# Substitutions in a minibinder against ribosomal-protein-alanine N-acetyltransferase

The target is ribosomal-protein-alanine N-acetyltransferase from an Acidiferrobacteraceae bacterium.

Target sequence: MNDQYDLEITRPMAYSDIPQVVEIEQQVTFHPWTQNAFSESIKAGDKCWVIEYDNQVVAYLVQSIYTEESHILNLAVKSTRQGQGLGRGLVKKACADARKGGVMKILLEVCPNNLIARQLYESEGFLVFGRRNSYYRSGGRAEDALVMERVLEPASVMTQ

Starting binder sequence: MTEEEKEELEKEVKELAEAYNFLEEKLKEGNFTEEDEKKFFKAFSRITELAKKHKDNDEVANLLFDYLDLFREIYRKLKRKQ

Modelled complex:
């Protein structure tokens, strides 16, 4: 199947993607966003990306850009596609989009127990700087969030 | 925290509350201008700076992160109406 590489497409999230996005969200996220939350992000002009494989959504990211800073609000990969670099690819794209837009720092929250995501963000230059108590709330339990930040370096003058 | 640092923080939080109330009035009016957006960005960047400055004080950091959520939410609403 020589077209298998061409079946993977990173593109803007459409409203029609949201049912598949929510299905993944509910399976892989402890505190899933609602369908309305994704819809509002698209409507508000957030950078919402999906990776489509063989006509199915397999990963997504939502980033709000606020000129000098941006926030990655959501990132997930379908469980059957985890460990294949899809999440890292979306993070790299989010950082590149932010840099092109003049963003100087990117902020996100992550569950401390999500070791895979934490390791991914650390490898992409994010560092923990804070902790939000009882940030994630579901089923009568609350979990903290780590707050991570990546400072984007301005254009280097390393011509020597 | 010293009394001077506490007073300075209280002033900063008051300014954030005032900025938020201003943005709420803009949301009700439906008139969110480019100048208003600059005021949003100024207040918003100050929240993350303050949260980082006070990262070792859980009560203060959590208050500032609550403001972060409030500002994220109202900005999304303001942009939705444009």
């Amino acid at each position: 199947m020589n077209d298998q590489y061409d079946l993977e497409i990173t593109r803007p999230m459409a409203y029609s993607d949201i049912p598949q996005v929510v299905e993944i969200e509910q399976q892989v996220t402890f505190h899933p966003w609602t369908q309305n939350a994704f819809s509002e992000s698209i409507k508000a002009g957030d950078k919402c990306w999906v990776i489509e494989y063989d006509n199915q959504v397999v990963a997504y990211l939502v980033q709000s850009i606020y000129t000098e800073e941006s926030h990655i609000l959501n990132l997930a990969v379908k469980s059957t596609r985890q460990g294949q670099g899809l999440g890292r690819g979306l993070v790299k794209k989010a950082c590149a989009d932010a840099r092109k837009g003049g963003v100087m720092k990117i902020l996100l929250e992550v569950c401390p127990n999500n070791l895979i995501a934490r390791q991914l963000y650390e490898s992409e230059g994010f560092l923990v700087f804070g902790r939000r108590n009882s940030y994630y709330r579901s089923g009568g339990r609350a979990e903290d969030a780590l707050v991570m930040e990546r400072v984007l370096e301005p254009a280097s003058v390393m011509t020597q | 925290m010293t009394e001077e640092e506490k007073e300075e923080l209280e002033k900063e939080v008051k300014e954030l509350a005032e900025a938020y109330n201003f943005l709420e009035e803009k949301l009700k009016e439906g008139n969110f201008t480019e100048e208003d957006e600059k005021k949003f960005f100024k207040a918003f960047s100050r929240i993350t700076e303050l949260a980082k400055k006070h990262k070792d004080n859980d009560e203060v950091a959590n208050l500032l992160f609550d403001y972060l959520d409030l500002f994220r939410e109202i900005y999304r609403k303001l942009k939705r109406k444009q």

All structures and binding outcomes here are computed, and none is measured.

## S45F/E49S/R72K

On binder helix 2, S45 grazes target E69 and E49 grazes target K105. On helix 3, R72 hydrogen-bonds to target H71 and pairs with target E109. The variant's predicted affinity decreases, so the starting design stays.

F45 meets target Y66, E68 and E69, while S49 makes no lasting contact. K72 keeps the hydrogen bond but loses the salt bridge, and binder F44 and R76 also lose contacts. These losses may outweigh the gains, though no single substitution can be blamed.

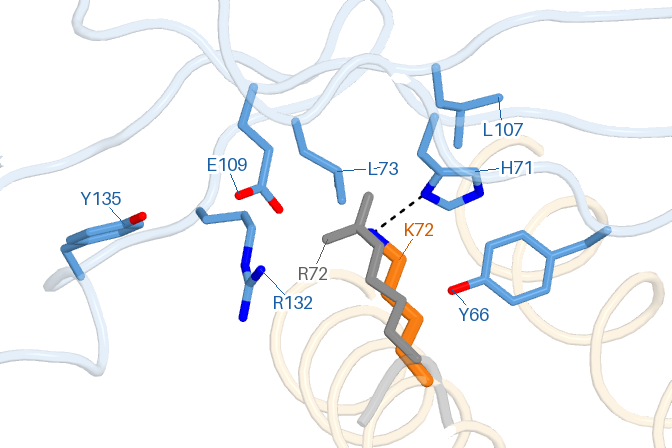
R72K is shown with the old side chain gray, the new one orange, and target residues, including Y66, H71 and E109, blue. Dashes in these pictures mark polar contacts in a single prediction; the text counts only contacts that most of the models share.

## K52Q/F65H/R80Y

Binder K52 forms a salt bridge with target E149, F65 lies against target R132 and V147, and R80 pairs with target E40. Compared with the starting design, K52Q/F65H/R80Y is predicted to reduce affinity sharply.

No reliable binding arrangement emerges, so the new contacts are unknown. Removing both positive charges while making position 65 more polar is a plausible cause.

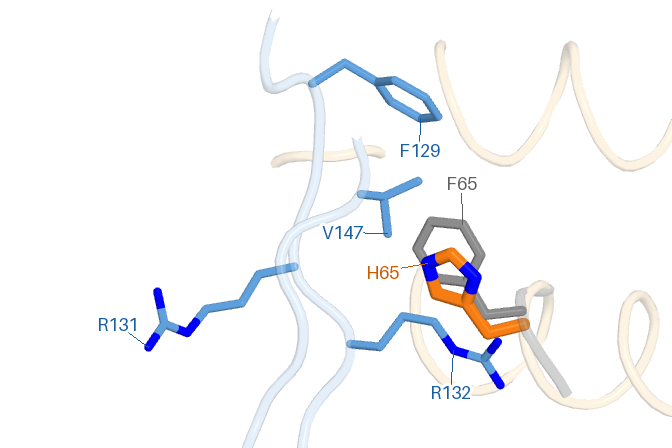
F65H is overlaid on the earlier design's pose beside target F129, R132 and V147.

## F40M/K52M/F65L

Binder F40 rests on target Y66, while K52 and F65 cover the target strands carrying F129, R132, V147 and E149. In the modeled complex, this variant binds far less favorably than the starting design.

Its placement is uncertain. All the new side chains are hydrophobic, which suggests that nonpolar character alone cannot replace the original charge and rings.

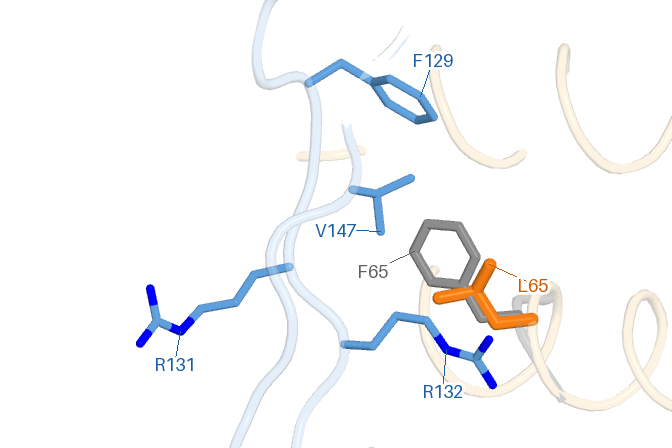
F65L is superimposed on the earlier design's pose near target F129, R132 and V147.

## F44V/R76F/R80N

Binder F44 contacts target Y66, E69 and H71, while R76 and R80 form salt bridges with target D46 and E40, respectively. When modeled, F44V/R76F/R80N appears to impair binding severely.

V44 hardly reaches the target. F76 and N80 both touch target E40, and the backbone of N80 hydrogen-bonds to target K43. Valine may be too short, and the neutral replacements cannot complement the acidic patch.

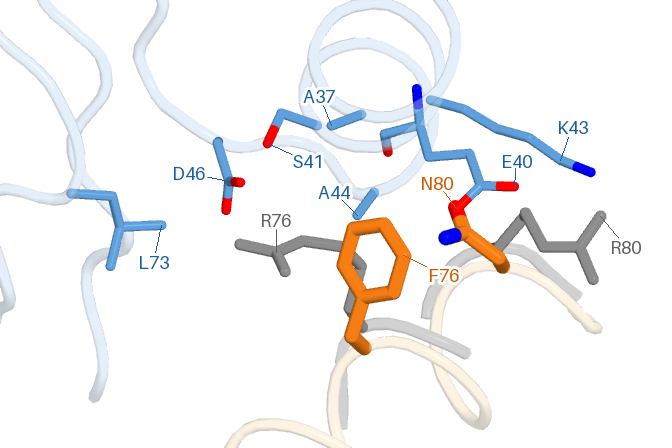
R76F and R80N appear with target E40, K43, A44 and D46.

## F41T/F44K/K52R

Binder F41 and F44 both lean on target Y66, and K52 pairs with target E149. With F41T/F44K/K52R included, the binder is expected to underperform the starting design.

T41 hydrogen-bonds to target T67 but leaves Y66, and K44 pairs with target E69. R52 keeps its salt bridge but approaches the positive target K105, while binder T48 loses its hold on target K105 and L107. The new polar contacts apparently fail to repay these losses.

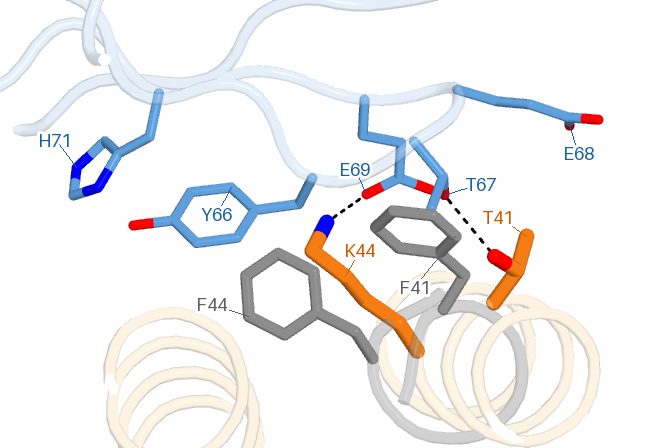
F44K and F41T are drawn with target Y66, T67, E68 and E69.

## F40Y/D58E/F65P

Binder F40 touches target Y66, D58 skims target N133, and F65 engages target R132 through both side chain and backbone. F40Y/D58E/F65P appears highly detrimental to predicted binding relative to the starting design.

The binder cannot be placed with confidence. Proline lacks both an aromatic ring and a backbone amide hydrogen, so it may sacrifice packing and distort helix 3.

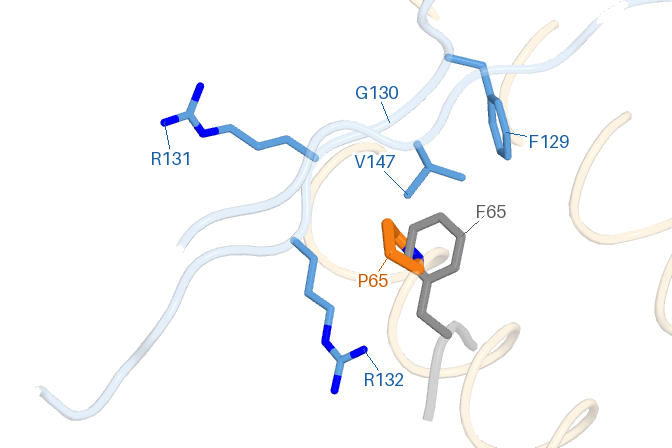
F65P is shown near target F129, R132 and V147.

## F40H/R72H/Y75D

Binder F40 and Y75 lie against target Y66, and R72 engages target H71 and E109. The variant's computed affinity falls far below that of the starting design.

H40 disengages, and H72 exchanges the arginine's partners for target Y66 and E69. D75 still touches target Y66, but binder F41 no longer does. Thinner aromatic cover on that tyrosine, with a carboxylate beside it, probably contributes.

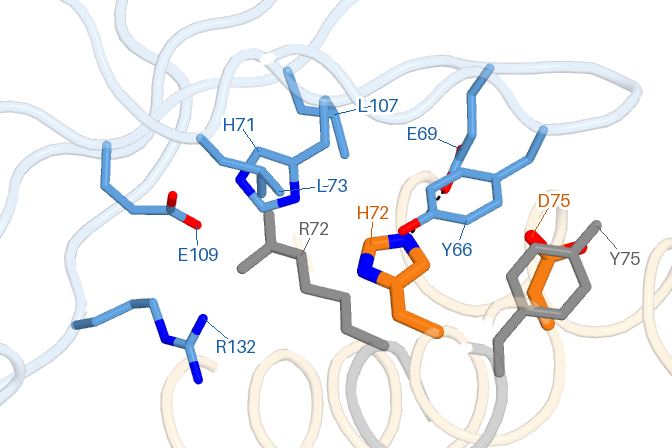
R72H and Y75D appear among target Y66, E69, H71 and E109.

## F41Y/F44I/S45F

On binder helix 2, F41 contacts target Y66 and T67, F44 spans target Y66, E69 and H71, and S45 brushes target E69. Compared with the starting design, F41Y/F44I/S45F is predicted to enhance affinity. All three substitutions are carried forward.

Y41 keeps the same partners, I44 retains target Y66 and E69, and F45 reaches target E68 and K105. The added ring may bury more surface, but S45F also occurs in the unfavorable first variant, so any benefit seems to depend on its neighbors.

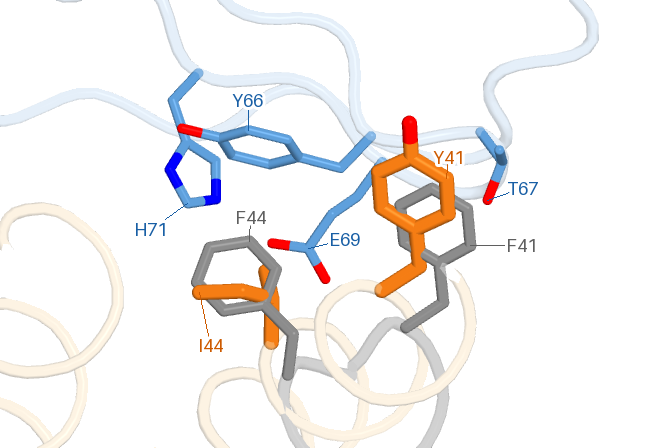
F44I and F41Y are shown against target Y66, T67, E69 and H71.

## T48S/N62Q/F65L

Binder T48 hydrogen-bonds to target E69 and K105, and N62 to the backbone of target N133. F65 now covers target F129, R132 and V147. In the modeled complex, this variant binds much less favorably than the best design so far.

S48 and Q62 preserve those hydrogen bonds, whereas L65 touches only target R132 and loses its backbone bond. Loss of the ring is the likeliest cause, although it is not tested alone.

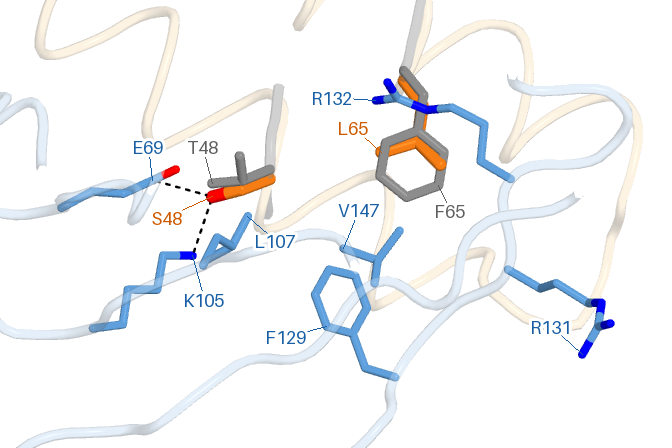
T48S and F65L are drawn with target E69, K105, F129, R132 and V147.

## K52L/R72Q/K79V

Binder K52 and R72 pair with target E149 and E109, respectively, and K79 rests on target A44. When modeled, K52L/R72Q/K79V appears to weaken binding greatly against the best design so far.

No dependable pose is found. Removing three positive charges, two of them paired with glutamates, probably spoils the electrostatic match.

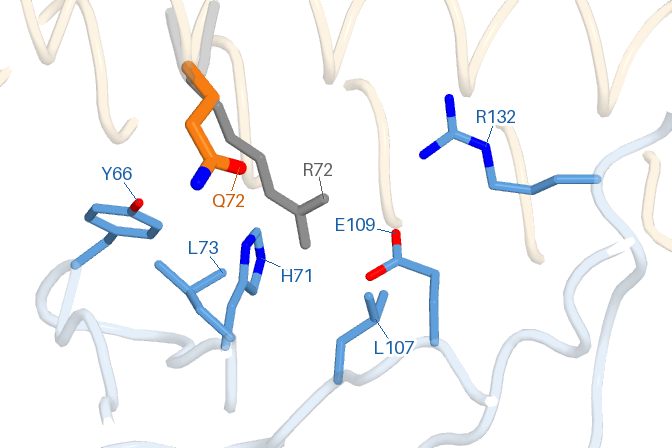
R72Q is overlaid on the earlier design's pose beside target H71, E109 and R132.

## F40L/Y41F/L68E

Binder F40 and Y41 contact target Y66, while L68 only grazes target H71, L107 and E109. With F40L/Y41F/L68E included, the binder is expected to track the best design so far closely, and the substitutions are not kept.

L40 disengages and F41 retains the tyrosine's partners, suggesting that the ring at 40 and the hydroxyl at 41 are dispensable. Binder E68 hydrogen-bonds to target H71, a gain perhaps offset by repulsion from target E69 and the loss of binder R72's salt bridge.

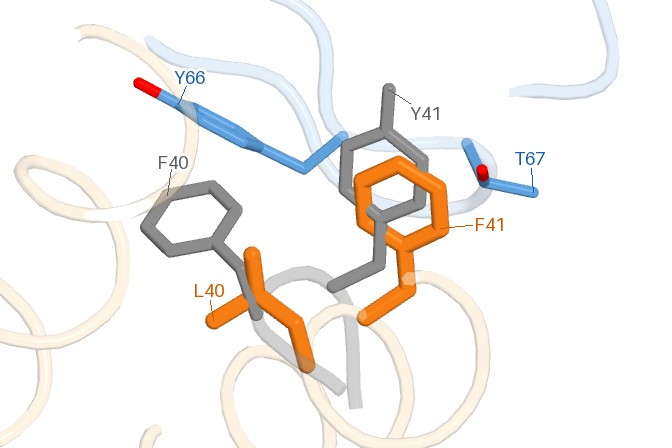
Y41F and F40L appear beside target Y66 and T67.

## L23F/R72K/R80L

Binder L23, on helix 1, has no lasting target contact. R72 engages target H71 and E109 but lies near the positive target R132, and R80 pairs with target E40. L23F/R72K/R80L appears beneficial to predicted binding, and this variant becomes the best design so far.

F23 stays off the interface. K72 contacts target Y66 and hydrogen-bonds to target H71, while L80 lies across target E40, K43 and A44. Broader packing and less repulsion may outweigh the lost salt bridges. However, R72K also occurs in the unfavorable first variant, and no substitution earns sole credit.

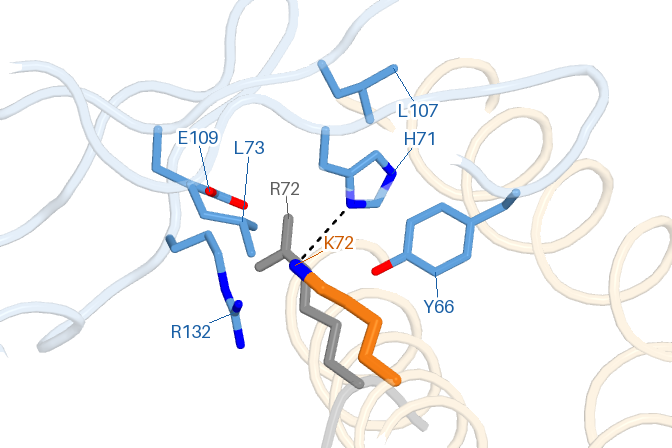
R72K is shown among target Y66, H71, E109 and R132.

## I44K/D69E/L80S

Binder I44 touches target Y66, D69 pairs with target R132, and L80 covers target E40, K43 and A44. The variant's predicted affinity drops steeply from the best design so far.

Its pose is unresolved. Replacing two hydrophobic contacts with polar side chains may be responsible, consistent with the earlier decline involving lysine at 44.

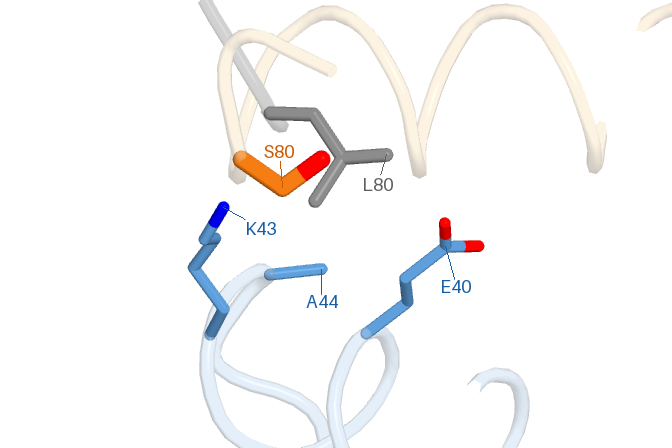
L80S is drawn with target E40, K43 and A44.

## K55S/R76K/K79Q

Binder K55, in a loop, touches target F129. R76 pairs with target D46, and both R76 and K79 contact target A44. Compared with the best design so far, K55S/R76K/K79Q is predicted to preserve affinity, and it is not adopted.

S55 hydrogen-bonds to the backbone of target F129, Q79 keeps its contact, and K76 merely brushes target E40. The lost salt bridge seems either minor or compensated.

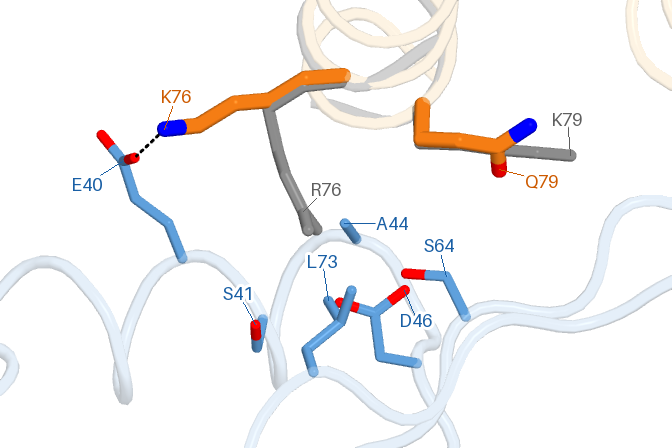
R76K and K79Q appear near target E40, A44 and D46.

## K52N/D66S/L80R

Binder K52 and D66 form salt bridges with target E149 and R132, respectively, and L80 rests on the target helix around K43. In the modeled complex, this variant binds far less favorably than the best design so far.

No trustworthy pose is available to explain the result. Earlier designs accommodate arginine at 80, so the missing salt bridges are the stronger suspects.

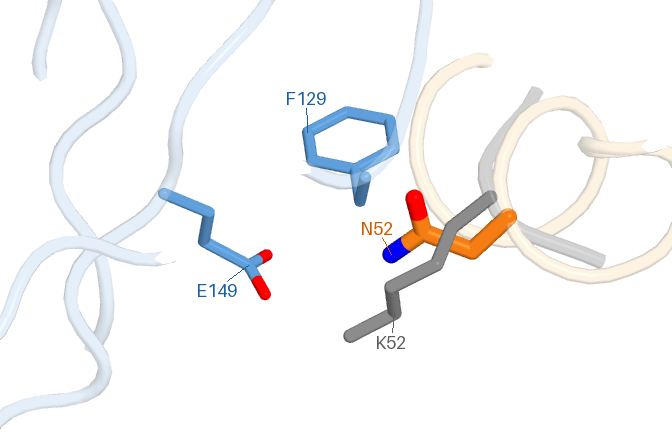
K52N is superimposed on the earlier design's pose beside target F129 and E149.

## L23F/F41Y/F44I/S45F/R72K/R80L

The best design overall combines F41Y/F44I/S45F with L23F/R72K/R80L. It is predicted to bind far better than the starting design, through a confidently modeled interface.

Final binder sequence: MTEEEKEELEKEVKELAEAYNFFEEKLKEGNFTEEDEKKFYKAIFRITELAKKHKDNDEVANLLFDYLDLFKEIYRKLKLKQ

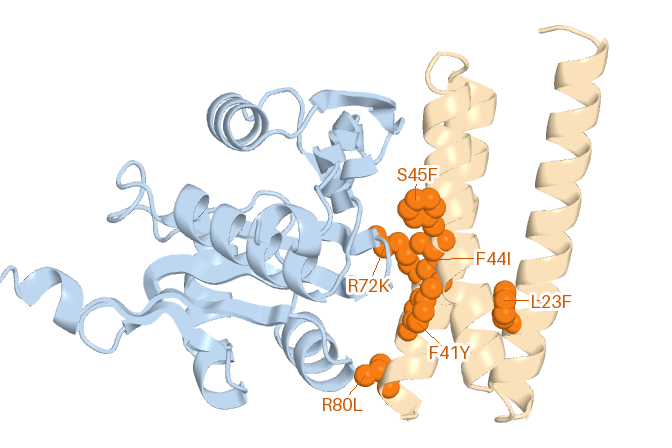
The final complex shows the target in pale blue, the binder in pale orange and the substituted side chains as orange spheres.

## What the predictions favor

Because the substitutions come in groups, preferences at individual positions are inferences. The predictions most consistently favor a positive residue at binder position 52, facing target E149, and phenylalanine at 65, against target F129, R132 and V147. Acidic residues at binder positions 66 and 69 complement target R132.

Around target Y66 and K105, they favor aromatic binder residues at 41 and 75, isoleucine at 44 together with phenylalanine at 45, and a hydrogen-bonding threonine at 48. Lysine or arginine at 72 reaches target H71, and leucine at 80 suits the nearby target helix. Binder positions 40, 55, 68, 76 and 79 tolerate some change.

The predictions argue against neutralizing binder position 52 or 72, replacing the phenylalanine at 65, placing valine or lysine at 44, and introducing aspartate at 75.